The binder covered a mostly helical surface of a YqcI/YcgG family protein from Pseudobdellovibrionaceae. Two stretches of the target chain, far apart in sequence, formed this surface, which combined exposed hydrophobic side chains with lysines, arginines and a glutamate.

Target sequence: MTDETTLTDFEKDISTLVFKENYPCIAALKTLSTGQYRIGMFGTLGVGNHSARLATDLLALRDEQKKTGSLELSYFAVFPDLIDMDEEDFERRMWKELSHLTEVPHIDQSWDPAFSDNPEDKNFCFSLGGTAFFVVGMHEQSSRLSRRIRYPTLVFNVYEQFKELDRRNRYQPMIQANRKRDILFQGDVNPMSEKYNDNWEAIQFSGRNNSADWICPFHKGAGK

Starting minibinder, 63 residues: MTEEERKFLRQEMYDKYKEIFDLGISKHDRNKLVTIVFLDFEFSLPLFNANDESQEILKELRQ

A model of the two together, with the target as the first chain:
């Protein structure tokens, strides 16, 4: 019952945000314009009490991307039960949620071989089911306007989509266009993306402006 | 890409944007339609700087 209302609210919220002039994520424009996304409604971010369902959905996303070869397929994991969190709390809760996914029993928890599974490595990127995901954290108190949405949301993008764009020489032009859009949308470039794009993926996930001495809060579960 | 090719593609994009602006629809709906046109250029034409051209065309069409 409440999930239907919050789903409708989220769909309106994300469309309103993404179709604003100069929205700085061209991939998101394509995702929404083509309908190549799925939405899951969960509880409170960081609790992990729905992690089995989320993990199952992420493996299905991986399978769909592999089957179709999509370059714009995304999963919106929406956590509507607690909204009031600042950027530090959101970042902590986001990484706890990602950590819980690695603790789900009887699910493919293999890591993408292109990335380290050690969060102390800059080549670390969250992986499940043999594939890395680039995660975009969105929440109401984000300092990045492009990530500011009522319900805390994790947007999962199968990393292979960016590798394929790169093979087609489309990735760097897209990143440059995103930066130009961000100047108009926010008033400056995203400093995490500008400094760390494709060199340190994890520091970028929450949208928080992190320093170079940032320590990834991720904890890989023992149940692998 | 030659300058002649760029001018041709820019004019094609401008004409499509102007057609949308001339519909007189809400700003939100206009932005959605303009976005669809932009994405077609962006993903189909790797040598054409669709983002830069789009931003210039939008400045020309806005009041």
């Amino acid at each position: 019952m409440t999930d239907e209302t919050t789903l409708t609210d989220f769909e309106k919220d994300i469309s309103t945000l993404v179709f604003k002039e100069n929205y700085p994520c061209i991939a998101a424009l394509k995702t929404l314009s083509t309908g190549q996304y799925r939405i899951g409604m969960f509880g409170t971010l960081g609790v992990g009490n729905h992690s089995a369902r989320l993990a199952t959905d992420l493996l299905a996303l991986r399978d769909e991307q592999k089957k179709t070869g999509s370059l714009e397929l995304s999963y919106f994991a929406v956590f509507p039960d607690l909204i009031d969190m600042d950027e530090e709390d959101f970042e902590r809760r986001m990484w706890k949620e990602l950590s819980h996914l690695t603790e789900v029993p009887h699910i493919d928890q293999s890591w993408d071989p292109a990335f380290s599974d050690n969060p102390e490595d800059k080549n670390f990127c969250f992986s499940l089911g043999g594939t890395a995901f680039f995660v975009v954290g969105m929440h109401e108190q984000s300092s990045r306007l492009s990530r500011r949405i009522r319900y805390p949301t994790l947007v999962f993008n199968v990393y292979e989509q960016f590798k394929e764009l790169d093979r087609r020489n489309r990735y760097q032009p897209m990143i440059q266009a995103n930066r130009k859009r961000d100047i108009l949308f926010q008033g400056d470039v995203n400093p995490m993306s500008e400094k760390y794009n494709d060199n340190w993926e994890a520091i970028q996930f929450s949208g928080r402006n992190n320093s170079a001495d940032w320590i990834c809060p991720f904890h890989k579960g023992a149940g692998k | 890409m030659t300058e002649e090719e760029r001018k041709f593609l820019r004019q094609e994009m401008y004409d499509k944007y102007k057609e949308i602006f001339d519909l007189g629809i809400s700003k939100h709906d206009r932005n959605k339609l303009v976005t669809i046109v932009f994405l077609d250029f962006e993903f189909s034409l790797p040598l054409f700087n669709a983002n830069d051209e789009s931003q210039e065309i939008l400045k020309e069409l806005r009041q």

Helix 2 of the binder lay across target residues F19, I26, L29 and K30 and reached R170 and R181. The following loop also met R170, while helix 3 ran past the target's A177, K180, R181 and L184 and ended at E21.

All structures and binding effects described here were computed, and none was measured. Each variant was made from the best design so far, called the parent, and compared with it. Mutations always refer to binder residues.

## Variant 1: T35I

T35, in helix 2, rested against the target's F19 and L29. Replacing it with isoleucine was predicted to weaken binding, and the starting design remained the parent. The variant could not be placed reliably on the target. Isoleucine keeps threonine's branching but is larger and lacks the hydroxyl, so the site may have needed some polarity despite its hydrophobic neighbours.

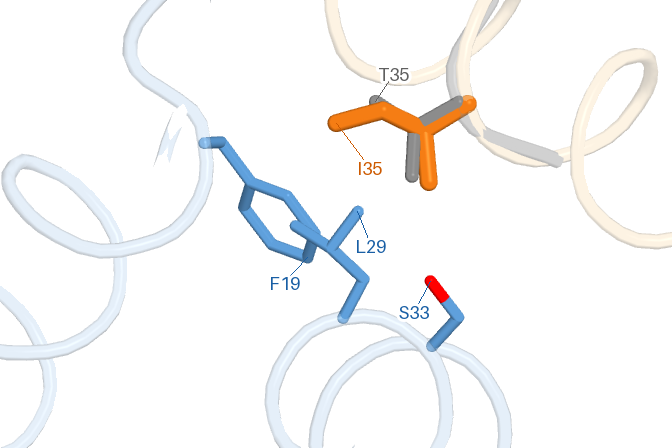
T35I beside target F19, L29 and S33, with the old side chain in gray, the new one in orange and target residues in blue. In every panel, a dashed line is a polar contact in that particular model; the text follows the consensus of the predictions, so the two can differ.

## Variant 2: F38H and L45M

F38, in helix 2, packed against the target's I26 and R181, while loop residue L45 only grazed R170. Together the mutations were predicted to weaken binding greatly and were discarded. No dependable complex emerged. A smaller, more polar histidine ring probably suited I26 poorly, although L45M may have contributed.

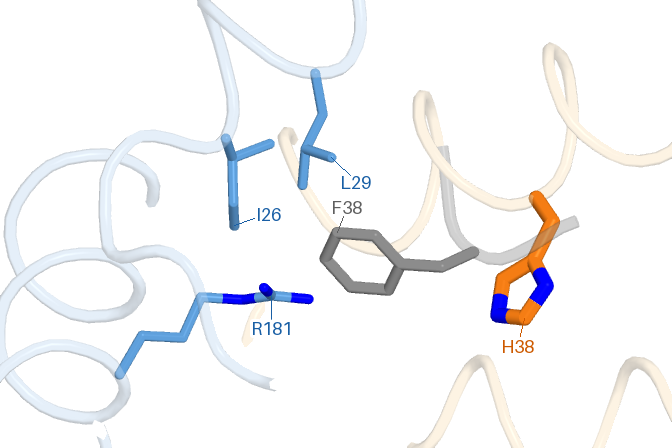
F38H with target I26, L29 and R181.

## Variant 3: P46D and N51Y

Loop residue P46 lay against the target's R170 and hydrogen-bonded to it through the backbone. N51, in helix 3, touched A177 and hydrogen-bonded to R181. Predicted binding weakened sharply, so the parent stayed. The binder's position became uncertain, perhaps because the loop lost proline's rigidity or because tyrosine was too bulky beside A177.

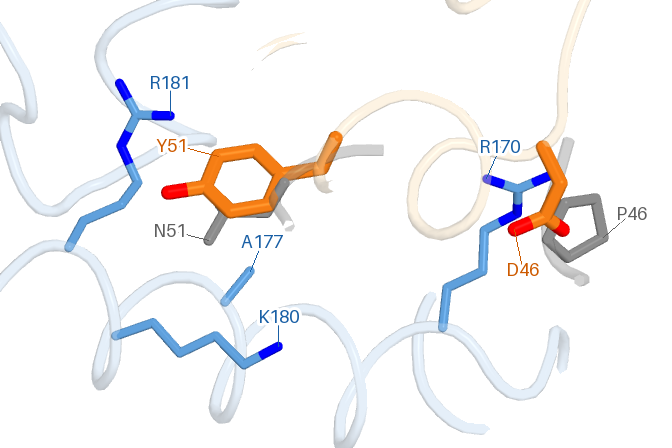
N51Y and P46D with target R170, A177, K180 and R181.

## Variant 4: N49D

N49, in the same loop, made only a glancing contact with the target's K180. Aspartate here was predicted to strengthen binding, and this variant became the parent. D49 still only brushed K180, while binder L58 gained contact with target E21. A negative charge near the lysine may have helped through longer-range attraction, since no salt bridge appeared.

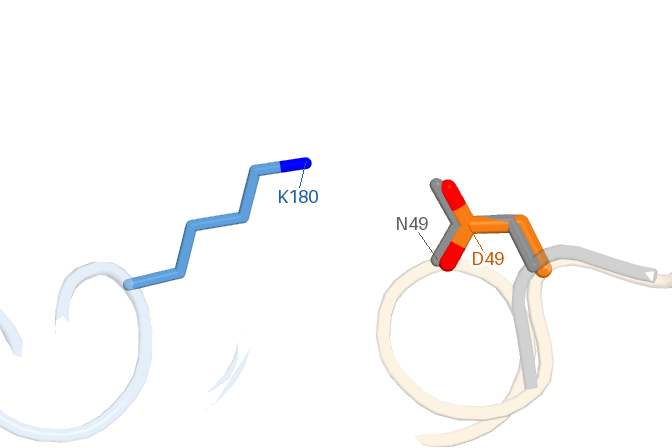
N49D near target K180.

## Variant 5: N31D and D52E

N31, in helix 2, hydrogen-bonded to the backbone of target F19, and D52, in helix 3, formed a salt bridge with K180. The pair was predicted to weaken binding severely and was dropped. The model gave no trustworthy arrangement of the chains. Aspartate cannot donate a hydrogen bond as asparagine does, and it would bring negative charge near target E21. The longer glutamate might also have fitted K180 less well.

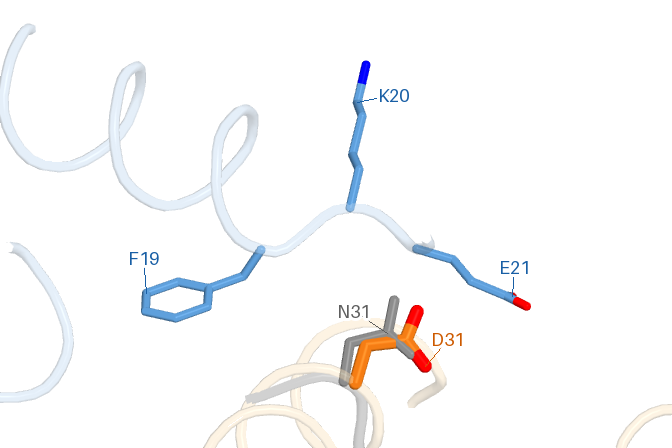
N31D, laid onto the parent's pose, with target F19, K20 and E21.

## Variant 6: K32R and R62A

K32, in helix 2, leaned on the target's F19, and R62, at the end of helix 3, made a salt bridge with E21. Weaker binding was predicted, leaving the parent unchanged. R32 kept the F19 contact and added a hydrogen bond to target S15, and binder H28 reached target T16. However, A62 had no lasting contact, and N31 lost its bond to the F19 backbone. These losses apparently outweighed the gains.

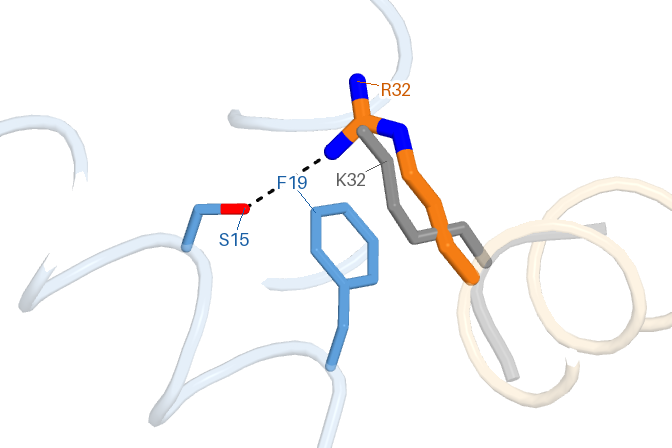
K32R with target S15 and F19.

## Variant 7: N51H and E56K

Both positions were in helix 3, where N51 met the target's A177 and R181 and E56 had no persistent partner. This combination was predicted to weaken binding considerably and was set aside. Its placement on the target was unreliable. A rigid histidine ring may have failed to reproduce the amide's bond to R181, or the added positive charge may have been unfavorable near a basic patch.

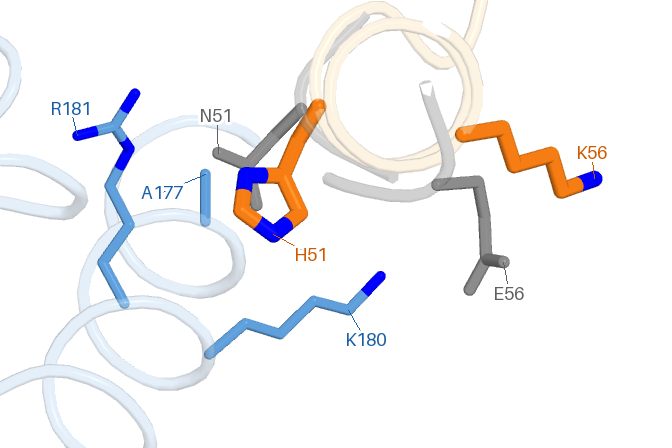
N51H and E56K with target A177, K180 and R181.

## Variant 8: E19K and E42F

Binder E19, in helix 1, had no steady contact with the target. E42, in helix 2, held target R170 through a backbone hydrogen bond, though the salt bridge seen in the starting design was no longer evident. The mutations were predicted to strengthen binding greatly, and both entered the new parent.

F42 kept the backbone bond and packed against the target's I26, P173 and M174. Binder H28 gained contact with F19 and binder F43 with R170, while L58 left E21. The likeliest explanation was that the ring covered a hydrophobic patch that glutamate had left unused. K19 stayed off the interface, but its effect was not tested separately.

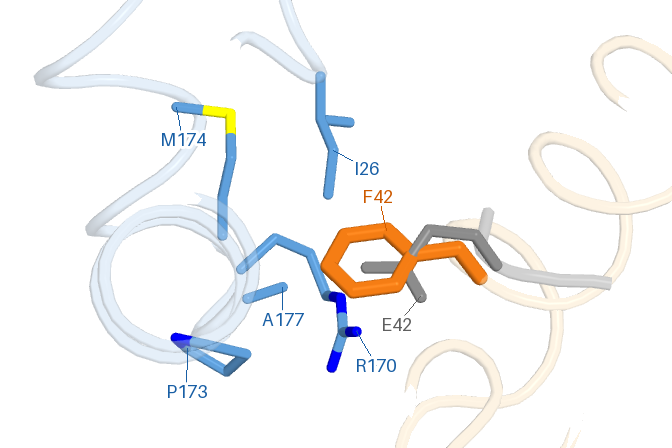
E42F with target I26, R170, P173, M174 and A177.

## Variant 9: L39M

L39, in helix 2, sat against the target's L29 and K30. The change to methionine was predicted to weaken binding and was not kept. M39 retained both neighbours and also reached I26, so the contacts did not explain the loss. Leucine's compact branched shape may have fitted better than a flexible chain.

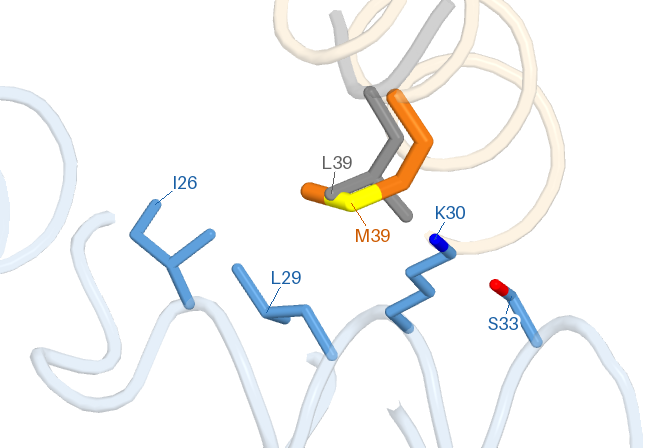
L39M with target I26, L29, K30 and S33.

## Variant 10: T35Y and N51Q

T35 packed against the target's F19 and L29, while N51 touched A177 and R181 and hydrogen-bonded to the latter. Predicted binding was essentially unchanged, and the parent was retained.

Y35 preserved the packing and formed hydrogen bonds to R181 and the backbone of target K20, N22 and Y23. Q51 kept asparagine's contacts and added K180. Position 35 evidently had room for a large residue, which suggested that isoleucine's problem had been its shape or missing hydroxyl. The extra bonds brought no net gain, possibly because burying polar groups has a cost or because the mutations offset each other.

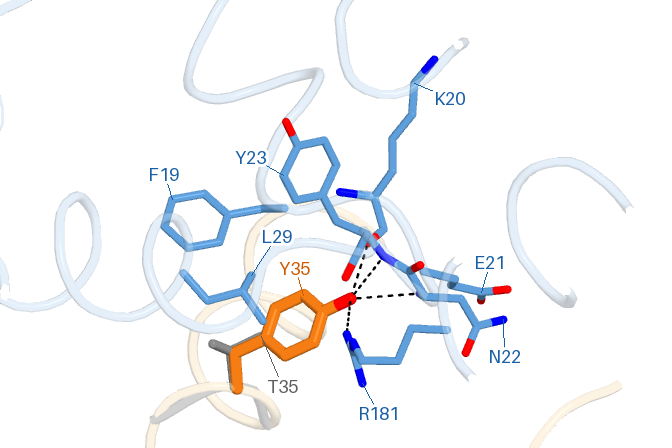
T35Y with target F19, K20, E21, N22, Y23, L29 and R181.

## Variant 11: F42D and R62E

F42 covered the target's I26, P173 and M174, and R62 paired with E21. Introducing both acids was predicted to weaken binding drastically, and neither was carried forward. D42 kept only the backbone bond to R170, binder F43 lost its packing on I26, K30 and R170, and E62 sat close to the like-charged E21. Lost hydrophobic burial and charge repulsion probably both mattered.

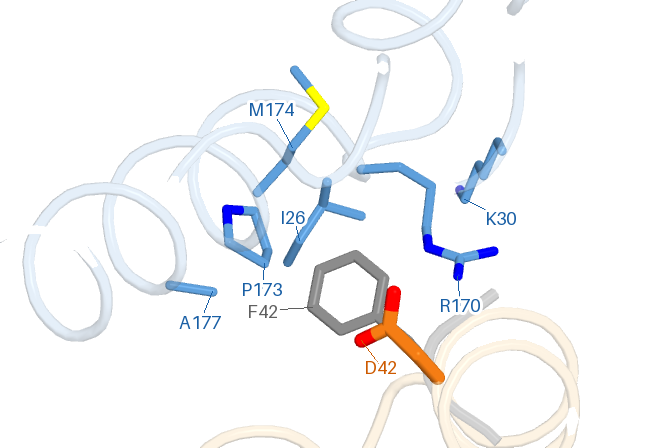
F42D with target I26, K30, R170, P173, M174 and A177.

## Variant 12: L39Q and D49E

L39 contacted the target's L29 and K30, and D49 lay just within reach of K180. The prediction was for weaker binding, so the parent stood. Q39 kept its packing and hydrogen-bonded to target S33 and the L29 backbone. E49 had no stable contact, F43 lost R170, and R62 no longer packed against E21. As with methionine, added contacts at position 39 seemed a poor substitute for leucine's fit, though D49E may have shared responsibility.

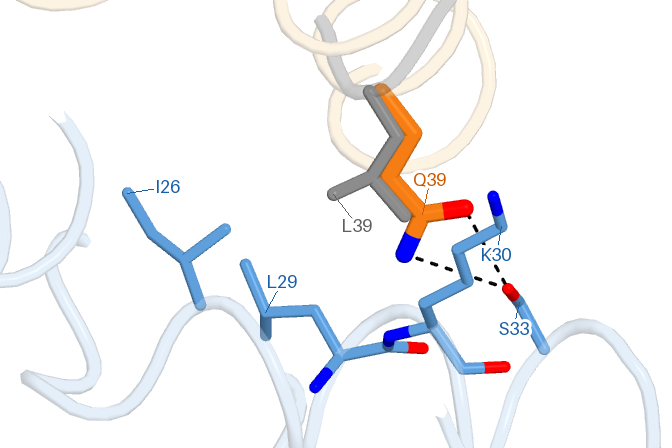
L39Q with target I26, L29, K30 and S33.

## Variant 13: K7Q and L45I

Neither K7, in helix 1, nor L45, in the loop, consistently touched the target in the parent. The two mutations were predicted to strengthen binding and were carried forward together. The new side chains also stayed off the target, leaving the gain unexplained by contacts. A change in loop shape or the removal of a positive charge may have acted indirectly.

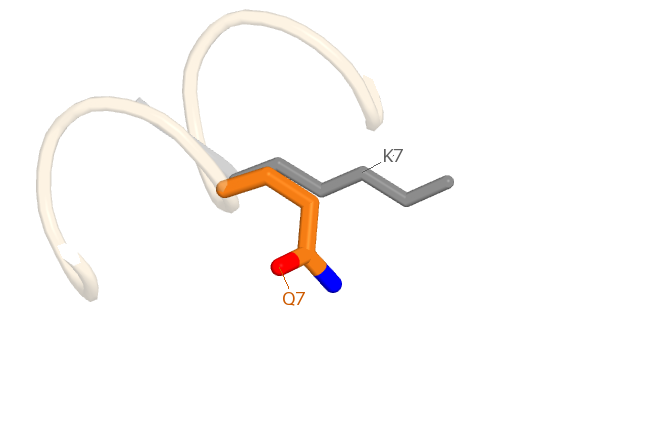
K7Q, with no target residue close enough to be drawn.

## Variant 14: L39R and F43N

In helix 2, L39 packed against the target's L29 and K30, and F43 against I26, K30 and R170. A large weakening of binding was predicted, and the variant was rejected. No credible binding arrangement was found. Two neighbouring hydrophobic side chains had become polar, which probably disrupted central packing, and arginine may also have repelled K30.

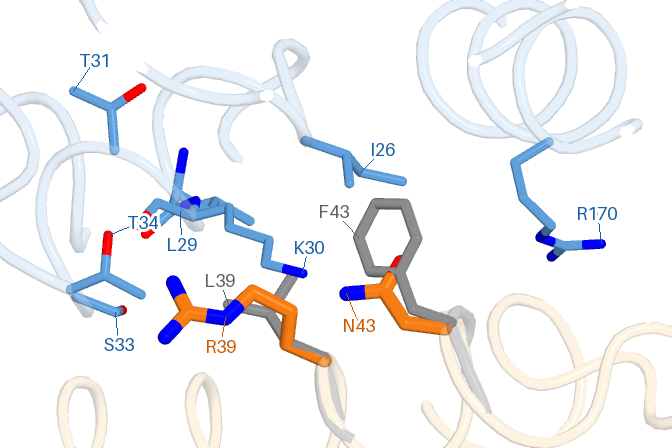
L39R and F43N, laid onto the parent's pose, with target I26, L29, K30, T31, S33, T34 and R170.

## Variant 15: F38L and R62M

F38 lay against the target's I26 and R181, and R62 supplied the salt bridge to E21. These substitutions were predicted to weaken binding substantially, and the parent was kept. Both new residues only skimmed their former partners, although F42 gained packing on target A177 and N51 on R181. Leucine seemed too small to replace the ring, and methionine could not pair with a charge. Their separate costs remained unknown.

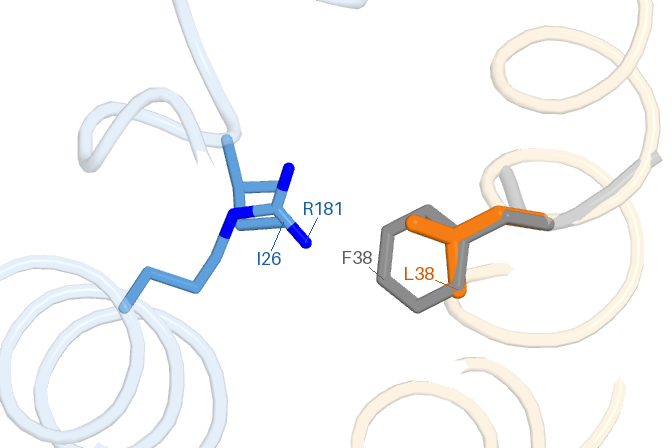
F38L with target I26 and R181.

## Variant 16: K32E and F42Q

K32 rested on the target's F19, while F42 packed against I26, P173 and M174 and made the backbone bond to R170. Binding was predicted to be far weaker, and the mutations were abandoned. The complex could not be modelled with confidence. Glutamine probably covered the hydrophobic patch poorly, while glutamate reversed the charge at position 32 and offered F19 a shorter nonpolar stem.

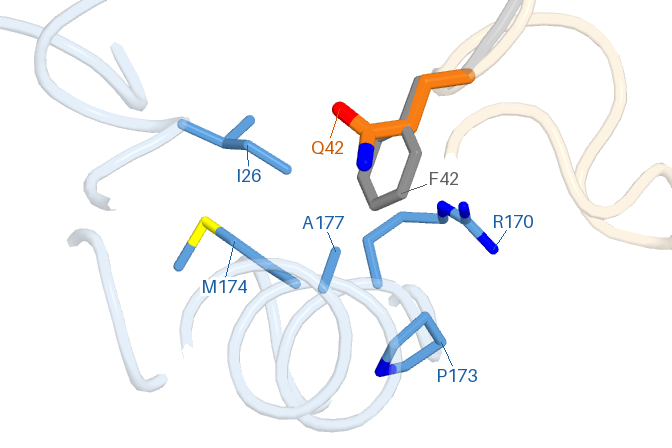
F42Q, laid onto the parent's pose, with target I26, R170, P173, M174 and A177.

## The final design

Variant 13 was the best overall, carrying K7Q, E19K, E42F, L45I and N49D. Its interface was modelled with confidence, and it was predicted to bind far more strongly than the starting design.

Final sequence: MTEEERQFLRQEMYDKYKKIFDLGISKHDRNKLVTIVFLDFFFSIPLFDANDESQEILKELRQ

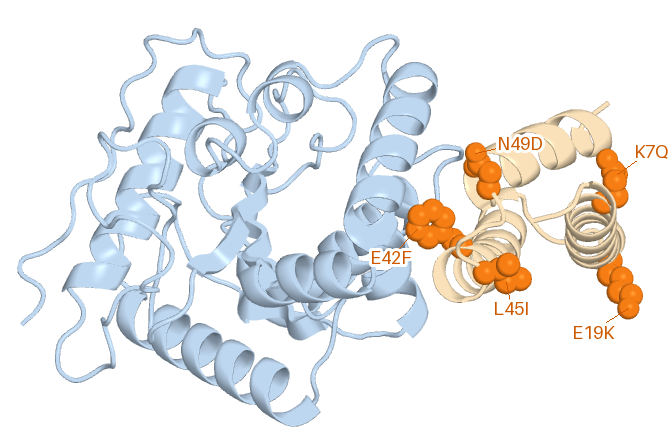
The final complex, with the target in pale blue, the binder in pale orange and side chains that differ from the start as orange spheres.

## What the target wanted from a binder

The predictions favored a hydrophobic face on helix 2, with phenylalanines at 38, 42 and 43 surrounding target I26 and leucine at 39 against L29 and K30. The largest gain accompanied the ring at 42, which also covered P173 and M174. Position 35 accepted threonine or, alongside N51Q, tyrosine, both of which carry a hydroxyl.

Around this core, the favored design placed H28 and K32 against target F19, N31 at the F19 backbone, and an amide at 51 beside R181. It matched target K180 with D52 and nearby D49, and target E21 with R62.

The predictions argued against smaller or polar replacements for the phenylalanines, flexible or polar residues at 39, isoleucine at 35, rings at 51, and loss of the positive charge at 62. Most of these were tested in pairs, so the individual preferences remained inferences. Extra hydrogen bonds alone did not reliably improve predicted binding.